# Substitutions in a minibinder against an Asterias contactin-associated protein

The target is contactin-associated protein like 5-1-like from Asterias, possibly a single domain of it.

Target sequence: MTNIPPTISGQVIAVDSDPYDVNINYSIPMEQITSLIDQSTKCYQILTAECKNAKIYDGENQLAWWVSRDGARMPNWGGATTIKGCFCYATDNCVSGNRCNCGANVRASDGGRMDDRTKLPVSALHFGSAAPPKEMSYRIENLMCYTQVP

Starting binder: SRKALEEFVAKFRSAASDFGHDAEYYGKQLLKARSPKSKLNILKIFFEKNPNASNEKRLELYRILLEQVKGSDVEAEVKKIVAEAEAAVANQ

The two are predicted to dock like this:
Amino acid sequence: MTNIPPTISGQVIAVDSDPYDVNINYSIPMEQITSLIDQSTKCYQILTAECKNAKIYDGENQLAWWVSRDGARMPNWGGATTIKGCFCYATDNCVSGNRCNCGANVRASDGGRMDDRTKLPVSALHFGSAAPPKEMSYRIENLMCYTQVP
Amino acid sequence: SRKALEEFVAKFRSAASDFGHDAEYYGKQLLKARSPKSKLNILKIFFEKNPNASNEKRLELYRILLEQVKGSDVEAEVKKIVAEAEAAVANQ
């Protein structure tokens, strides 16, 4: 098991502007990260949003996203990269009707493993409509890679 | 009840312990599941991410799920999955 922390690993950061864009920086060059991922059989990175009234999806309209290693806007917030929604949407477990828990009029959380080795690590985040008086904060964790299933 | 949920998740984590980080992660997701259907969907995703899991392990974990979802709208579907896993174990 190898971990590669982003420079802000584990920090809870409030989204304070509309739009909000942040690059996710790592302490080693992307070429080295890519080599580790290519040598691994599984990788994952956990991304968590905590929210009140701020949305990741508004119906089918994506308002917040992570950006892949290759610069692509990604549709999922947890779960498979083919899911246009949050992990709760993939598991029929959302508290709101907006493909995510976020956007409900109560404090909520969306997060999960990004686990597509071809898209990791997370290179950037975007939030389009999350500034105060809406509440949104995020936490990104280490890239985790390993060479063996359990 | 919350106690019943915690006992279910403890059984899952114990039975899935060979899957290491996945057992821990999907155990946490099962604690957050708000319906029997969500629990079934989580277990389906667990095995999609672990496609080489043995028939015996599939049977064991789906039997644990079946006890949790008795009387629910997914009981019949989980019974079918368990029966398929039993047949797979018997035929290997």
């Amino acid at each position: 098991m190898t971990n590669i922390p982003p420079t802000i690993s584990g920090q809870v950061i409030a989204v304070d502007s509309d739009p909000y864009d942040v690059n996710i920086n790592y302490s080693i060059p992307m070429e080295q990260i890519t080599s580790l991922i290519d040598q691994s059989t599984k990788c994952y990175q956990i991304l968590t949003a905590e929210c009140k009234n701020a949305k990741i999806y508004d119906g089918e309209n994506q308002l917040a996203w992570w950006v892949s290693r290759d610069g692509a806007r990604m549709p999922n917030w947890g779960g498979a990269t083919t899911i246009k929604g949050c992990f709760c949407y993939a598991t029929d477990n959302c508290v709101s009707g907006n493909r995510c828990n976020c956007g409900a009029n109560v404090r909520a959380s969306d997060g999960g493993r990004m686990d597509d080795r071809t898209k990791l690590p997370v290179s950037a985040l975007h939030f389009g409509s999350a500034a105060p008086p809406k509440e949104m904060s995020y936490r990104i964790e280490n890239l985790m890679c390993y060479t063996q299933v359990p | 009840s919350r106690k019943a949920l915690e006992e279910f998740v403890a059984k899952f984590r114990s039975a899935a312990s060979d899957f290491g980080h996945d057992a821990e992660y999907y155990g946490k997701q099962l604690l957050k599941a708000r319906s029997p259907k969500s629990k079934l969907n989580i277990l389906k995703i667990f095995f999609e991410k672990n496609p080489n899991a043995s028939n015996e392990k599939r049977l064991e974990l789906y039997r644990i799920l079946l006890e949790q979802v008795k009387g629910s709208d997914v009981e019949a579907e989980v019974k079918k999955i368990v029966a398929e896993a039993e047949a797979a174990v018997a035929n290997q």

All complexes described here are computer models, and all binding outcomes are predictions drawn from them.

## The loop after helix 2, and helix 1

The first candidate, p.Ala33Tyr, replaces a binder loop residue that grazes target Asn93. Its predicted association with the target deteriorates sharply against the starting design. No reliable pose emerges, possibly because the ring cannot fit where a methyl group sits.

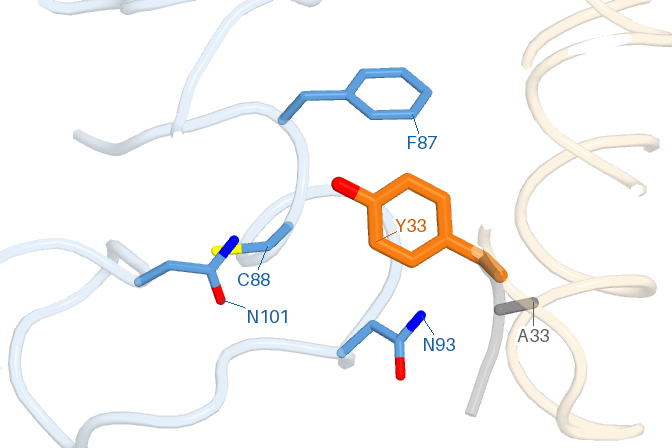
p.Ala33Tyr near target Phe87, Cys88, Asn93 and Asn101, with the old side chain gray, the new one orange and target residues blue. These views use one predicted model apiece and draw its polar contacts as dashes; the description keeps to bonds found in a majority of the models.

In helix 1, p.Phe19Tyr alters a ring resting against target Pro150. The binder is predicted to be tighter, and this candidate becomes the working design. Tyrosine keeps the Pro150 contact, and no new interaction explains the gain.

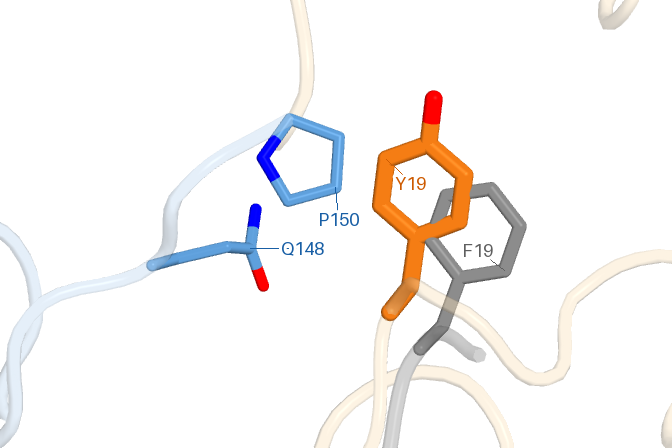
p.Phe19Tyr with target Gln148 and Pro150.

The substitution p.Ala33His returns to the alanine beside target Asn93. When it is introduced, the modelled complex is much weaker. Histidine reaches target Phe87 and hydrogen-bonds to Asn93, but binder Lys32 and Arg34 lose their backbone hydrogen bonds to Asn93, and binder Tyr25 leaves target Gly112. The new contacts apparently cannot offset a disturbed loop.

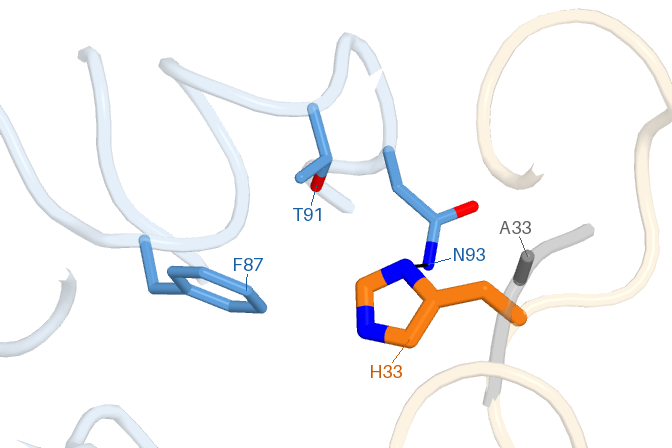
p.Ala33His with target Phe87, Thr91 and Asn93.

## Helices 2 and 3 and their adjoining loops

In p.Ile45Val + p.Asn50Asp, the helix 3 isoleucine lightly contacts target Phe87, Ala90 and Thr91, while the loop asparagine hydrogen-bonds to target Lys42. The computed effect on binding is strongly negative. Valine no longer reaches Ala90, aspartate makes no stable contact despite a charge complementary to lysine, and binder Tyr19 loses target Pro150. Either substitution could be responsible.

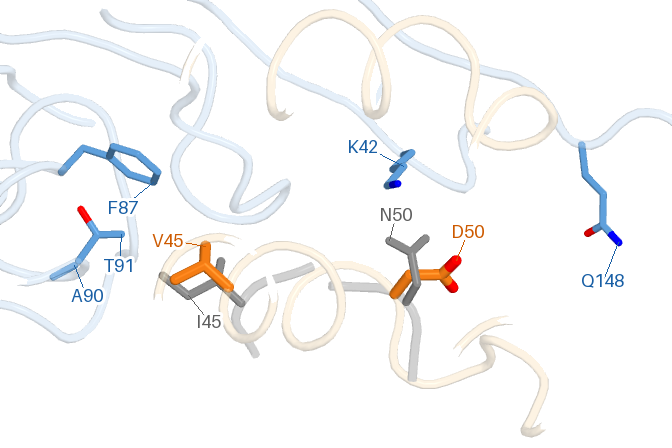
p.Ile45Val + p.Asn50Asp with target Lys42, Phe87, Ala90, Thr91 and Gln148.

At the end of helix 2, p.Lys32Val replaces a residue whose backbone hydrogen-bonds to target Asn93. In silico, affinity declines relative to the working design. Valine only brushes Asn93, perhaps because its β-branched side chain shifts the backbone out of bonding position.

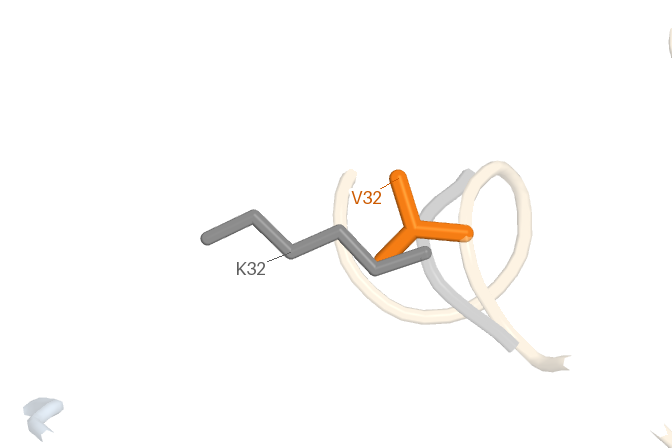
p.Lys32Val, with no target residue near enough to be drawn.

The pair p.Asp22Phe + p.Tyr25Val also falls in helix 2. The aspartate forms salt bridges with target Lys42 and Arg113, and the tyrosine lies against target Gly112 and Arg113, hydrogen-bonding to the latter's backbone. With both substitutions, the modelled association seems to deteriorate. Phenylalanine leans on Arg113 without pairing its charge, valine only skims target Ile46 and Arg113, and binder His21 and Lys37 also lose contacts. The missing polar interactions probably matter, though neither substitution is isolated.

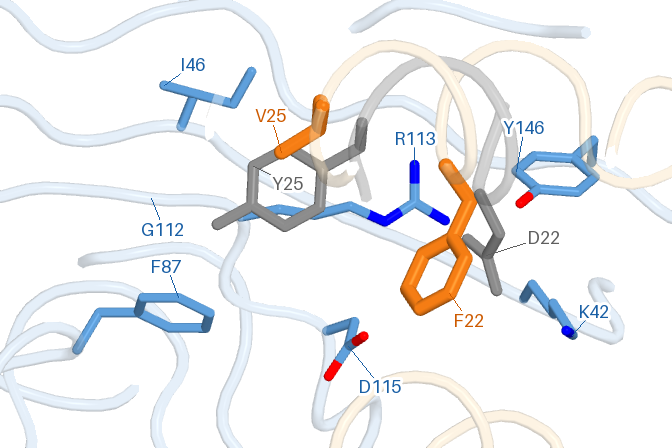
p.Asp22Phe + p.Tyr25Val with target residues including Lys42, Ile46, Gly112 and Arg113.

The next candidate, p.Ala33Val, modestly enlarges the loop residue bordering target Asn93. The binder is predicted to be looser than the working design. Valine sits more firmly against Asn93, yet the backbone bonds from binder Lys32 and Arg34 disappear, as does the contact of binder Tyr25 with target Gly112. Even a little extra bulk seems to displace the loop.

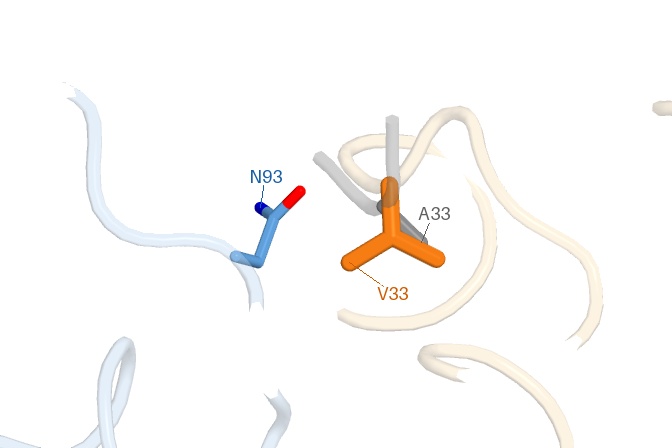
p.Ala33Val with target Asn93.

In p.His21Pro + p.Ser38Ala, the helix 2 histidine contacts target Met1, Tyr44 and Tyr146 and makes a backbone hydrogen bond to target Arg113. The helix 3 serine hydrogen-bonds to target Asn93 and the Thr91 backbone. When both substitutions are introduced, the predicted complex is tighter, and both enter the working design.

Proline retains the Met1, Tyr44 and Tyr146 contacts without the hydrogen bond, and alanine simply rests against Asn93. Binder Asn41 gains a bond to the Thr91 backbone, while binder Lys37 loses its packing against target Asp92. Proline may stabilize the start of its helix, and alanine favors helices generally, but their contributions cannot be separated.

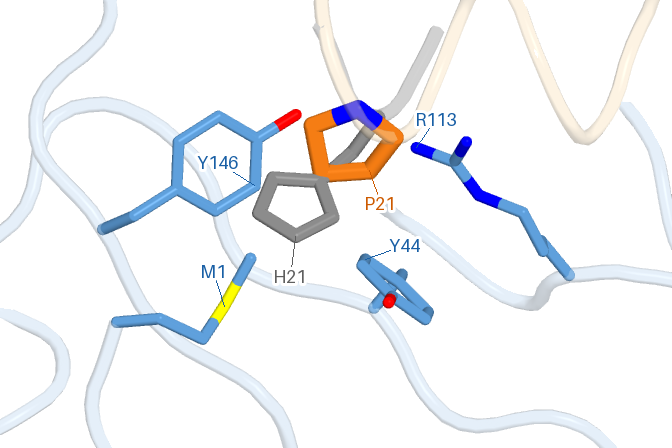
p.His21Pro with target Met1, Tyr44, Arg113 and Tyr146.

The candidate p.Tyr25Arg + p.Asn50His replaces the residues that hydrogen-bond to the target's Arg113 backbone and Lys42, respectively. Its computed effect on binding is strongly negative, and no dependable pose is found. An arginine beside target Arg113 could be repelled, although the histidine may also contribute.

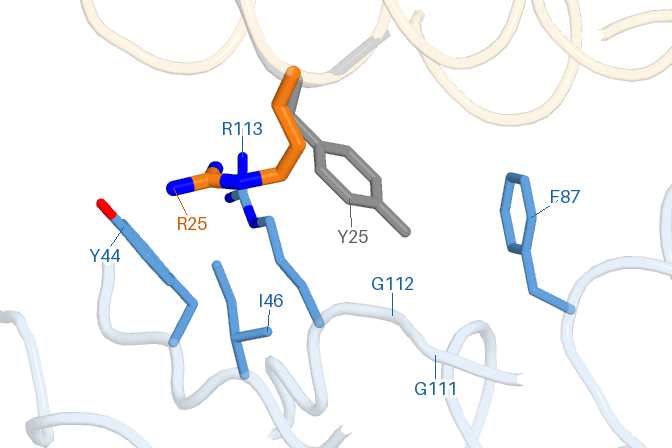
p.Tyr25Arg, with the variant laid onto the earlier design's pose, near target residues including Tyr44, Phe87, Gly112 and Arg113.

The substitution p.Asp22Glu lengthens the acid that pairs with target Lys42 and Arg113 and, in the working design, hydrogen-bonds to target Tyr146. In silico, affinity improves, and the substitution is carried forward. Glutamate gives up the Tyr146 bond but keeps the salt bridges and adds packing against both basic side chains. Binder Lys37 also gains a salt bridge with target Asp92. The extra methylene plausibly gives a closer fit while preserving the charge.

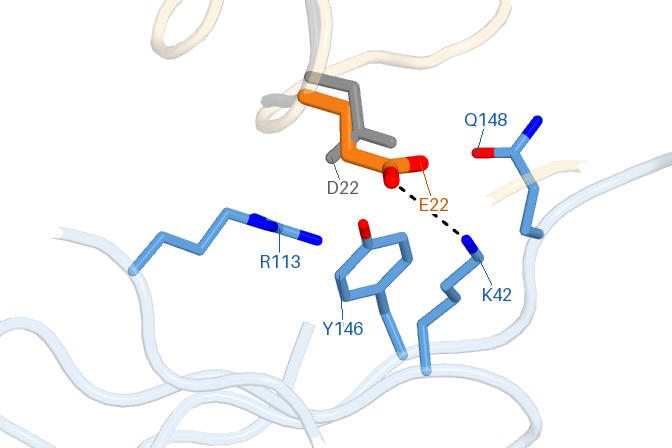
p.Asp22Glu with target Lys42, Arg113, Tyr146 and Gln148.

## Around target Asn93, Phe87 and Asp92

The candidate p.Ala33Asp places a charge where alanine lightly meets target Asn93. Its predicted association deteriorates sharply. Aspartate finds no lasting partner, binder Lys32 and Arg34 again lose their backbone bonds to Asn93, and Arg34 leaves target Val95. Aromatic, branched and acidic replacements all fare worse than alanine, suggesting that the loop needs a small side chain here.

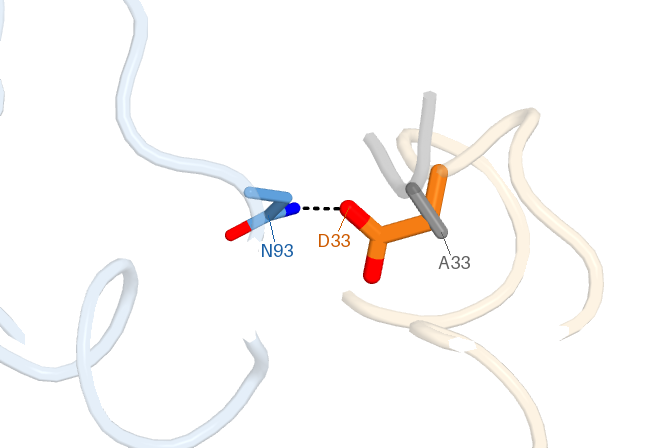
p.Ala33Asp with target Asn93.

In helix 2, p.Tyr26Asn removes a ring that lies against target Phe87. The binder is predicted to be much looser than the working design. Asparagine holds no consistent contact, and the salt bridge from binder Lys37 to target Asp92 is lost. A short polar side chain probably cannot replace the aromatic packing.

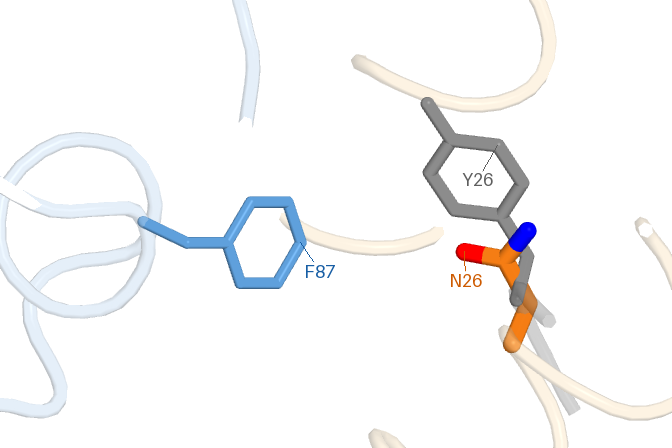
p.Tyr26Asn with target Phe87.

The pair p.Arg34Ser + p.Asn50Tyr alters both binder loops. Arg34 hydrogen-bonds with target Asn93 and Cys94 and lies along Asn93 and Val95, while Asn50 bonds to target Lys42. When the pair is introduced, the modelled complex is far weaker and has no trustworthy pose. Serine is probably too short to replace the arginine, but the change at position 50 could matter as much.

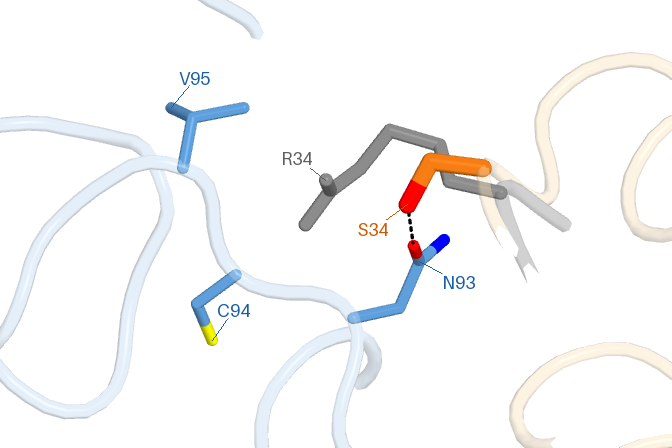
p.Arg34Ser with target Asn93, Cys94 and Val95.

The substitution p.Tyr26Asp exchanges the ring against target Phe87 for an acid. The computed effect on binding is strongly negative. Aspartate forms a salt bridge with target Arg113, and binder Glu22 gains contacts with target Tyr44 and Tyr146. However, binder Gln29 leaves Phe87, and binder Lys32 and Lys37 lose their bonds to target Asn93 and Asp92. As with asparagine, removing the ring appears to loosen this side of the interface.

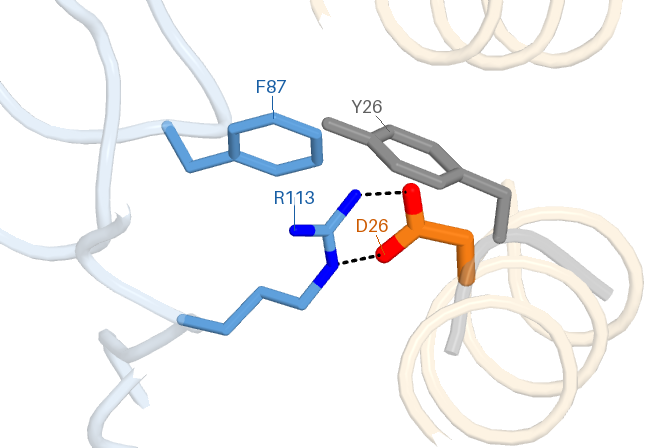
p.Tyr26Asp with target Phe87 and Arg113.

In p.Tyr19Ile + p.Lys37Gly, the tyrosine by now only grazes target Tyr146 and Gln148, and the helix 3 lysine pairs with target Asp92. In silico, affinity declines steeply relative to the working design. Isoleucine brushes target Pro150, and glycine makes no stable contact. The lost salt bridge and a more flexible helix are plausible causes, but the lost ring may contribute too.

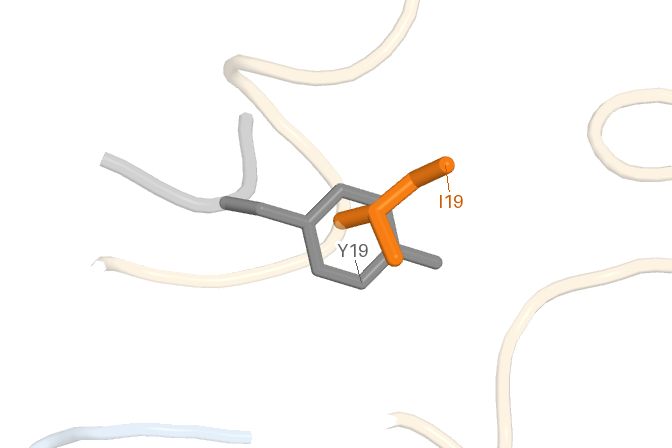
p.Tyr19Ile, with the old binder laid onto the new pose and no target residue near enough to be drawn.

## The complete interface

The best design carries p.Phe19Tyr + p.His21Pro + p.Asp22Glu + p.Ser38Ala. It has a confidently modelled interface and is predicted to bind far better than the starting design.

Final binder: SRKALEEFVAKFRSAASDYGPEAEYYGKQLLKARSPKAKLNILKIFFEKNPNASNEKRLELYRILLEQVKGSDVEAEVKKIVAEAEAAVANQ

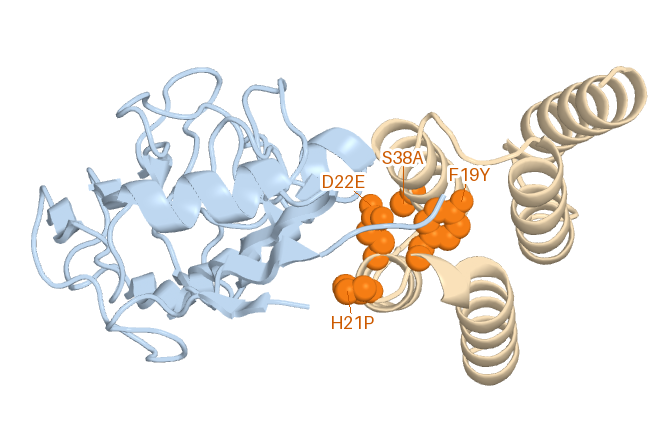
The final complex, with the target pale blue, the binder pale orange and side chains differing from the start shown as orange spheres.

Along helix 2, the predictions favor an acid at binder position 22, preferably glutamate, against target Lys42 and Arg113, and an aromatic ring at 26 against target Phe87. They favor tyrosine over phenylalanine at 19, and Pro21 together with Ala38. The following loop does best with Lys32 and a small Ala33, which appears to preserve the backbone bonds to target Asn93.

The predictions also favor retaining binder Tyr25 against target Arg113, Arg34 along Asn93 to Val95, Lys37 opposite Asp92, Ile45 on Phe87 and Ala90, and Asn50 at Lys42, although these are tested only in paired substitutions. They disfavor bulk or an acid at 33, valine at 32 and short polar residues at 26, even where the replacement makes a new contact of its own.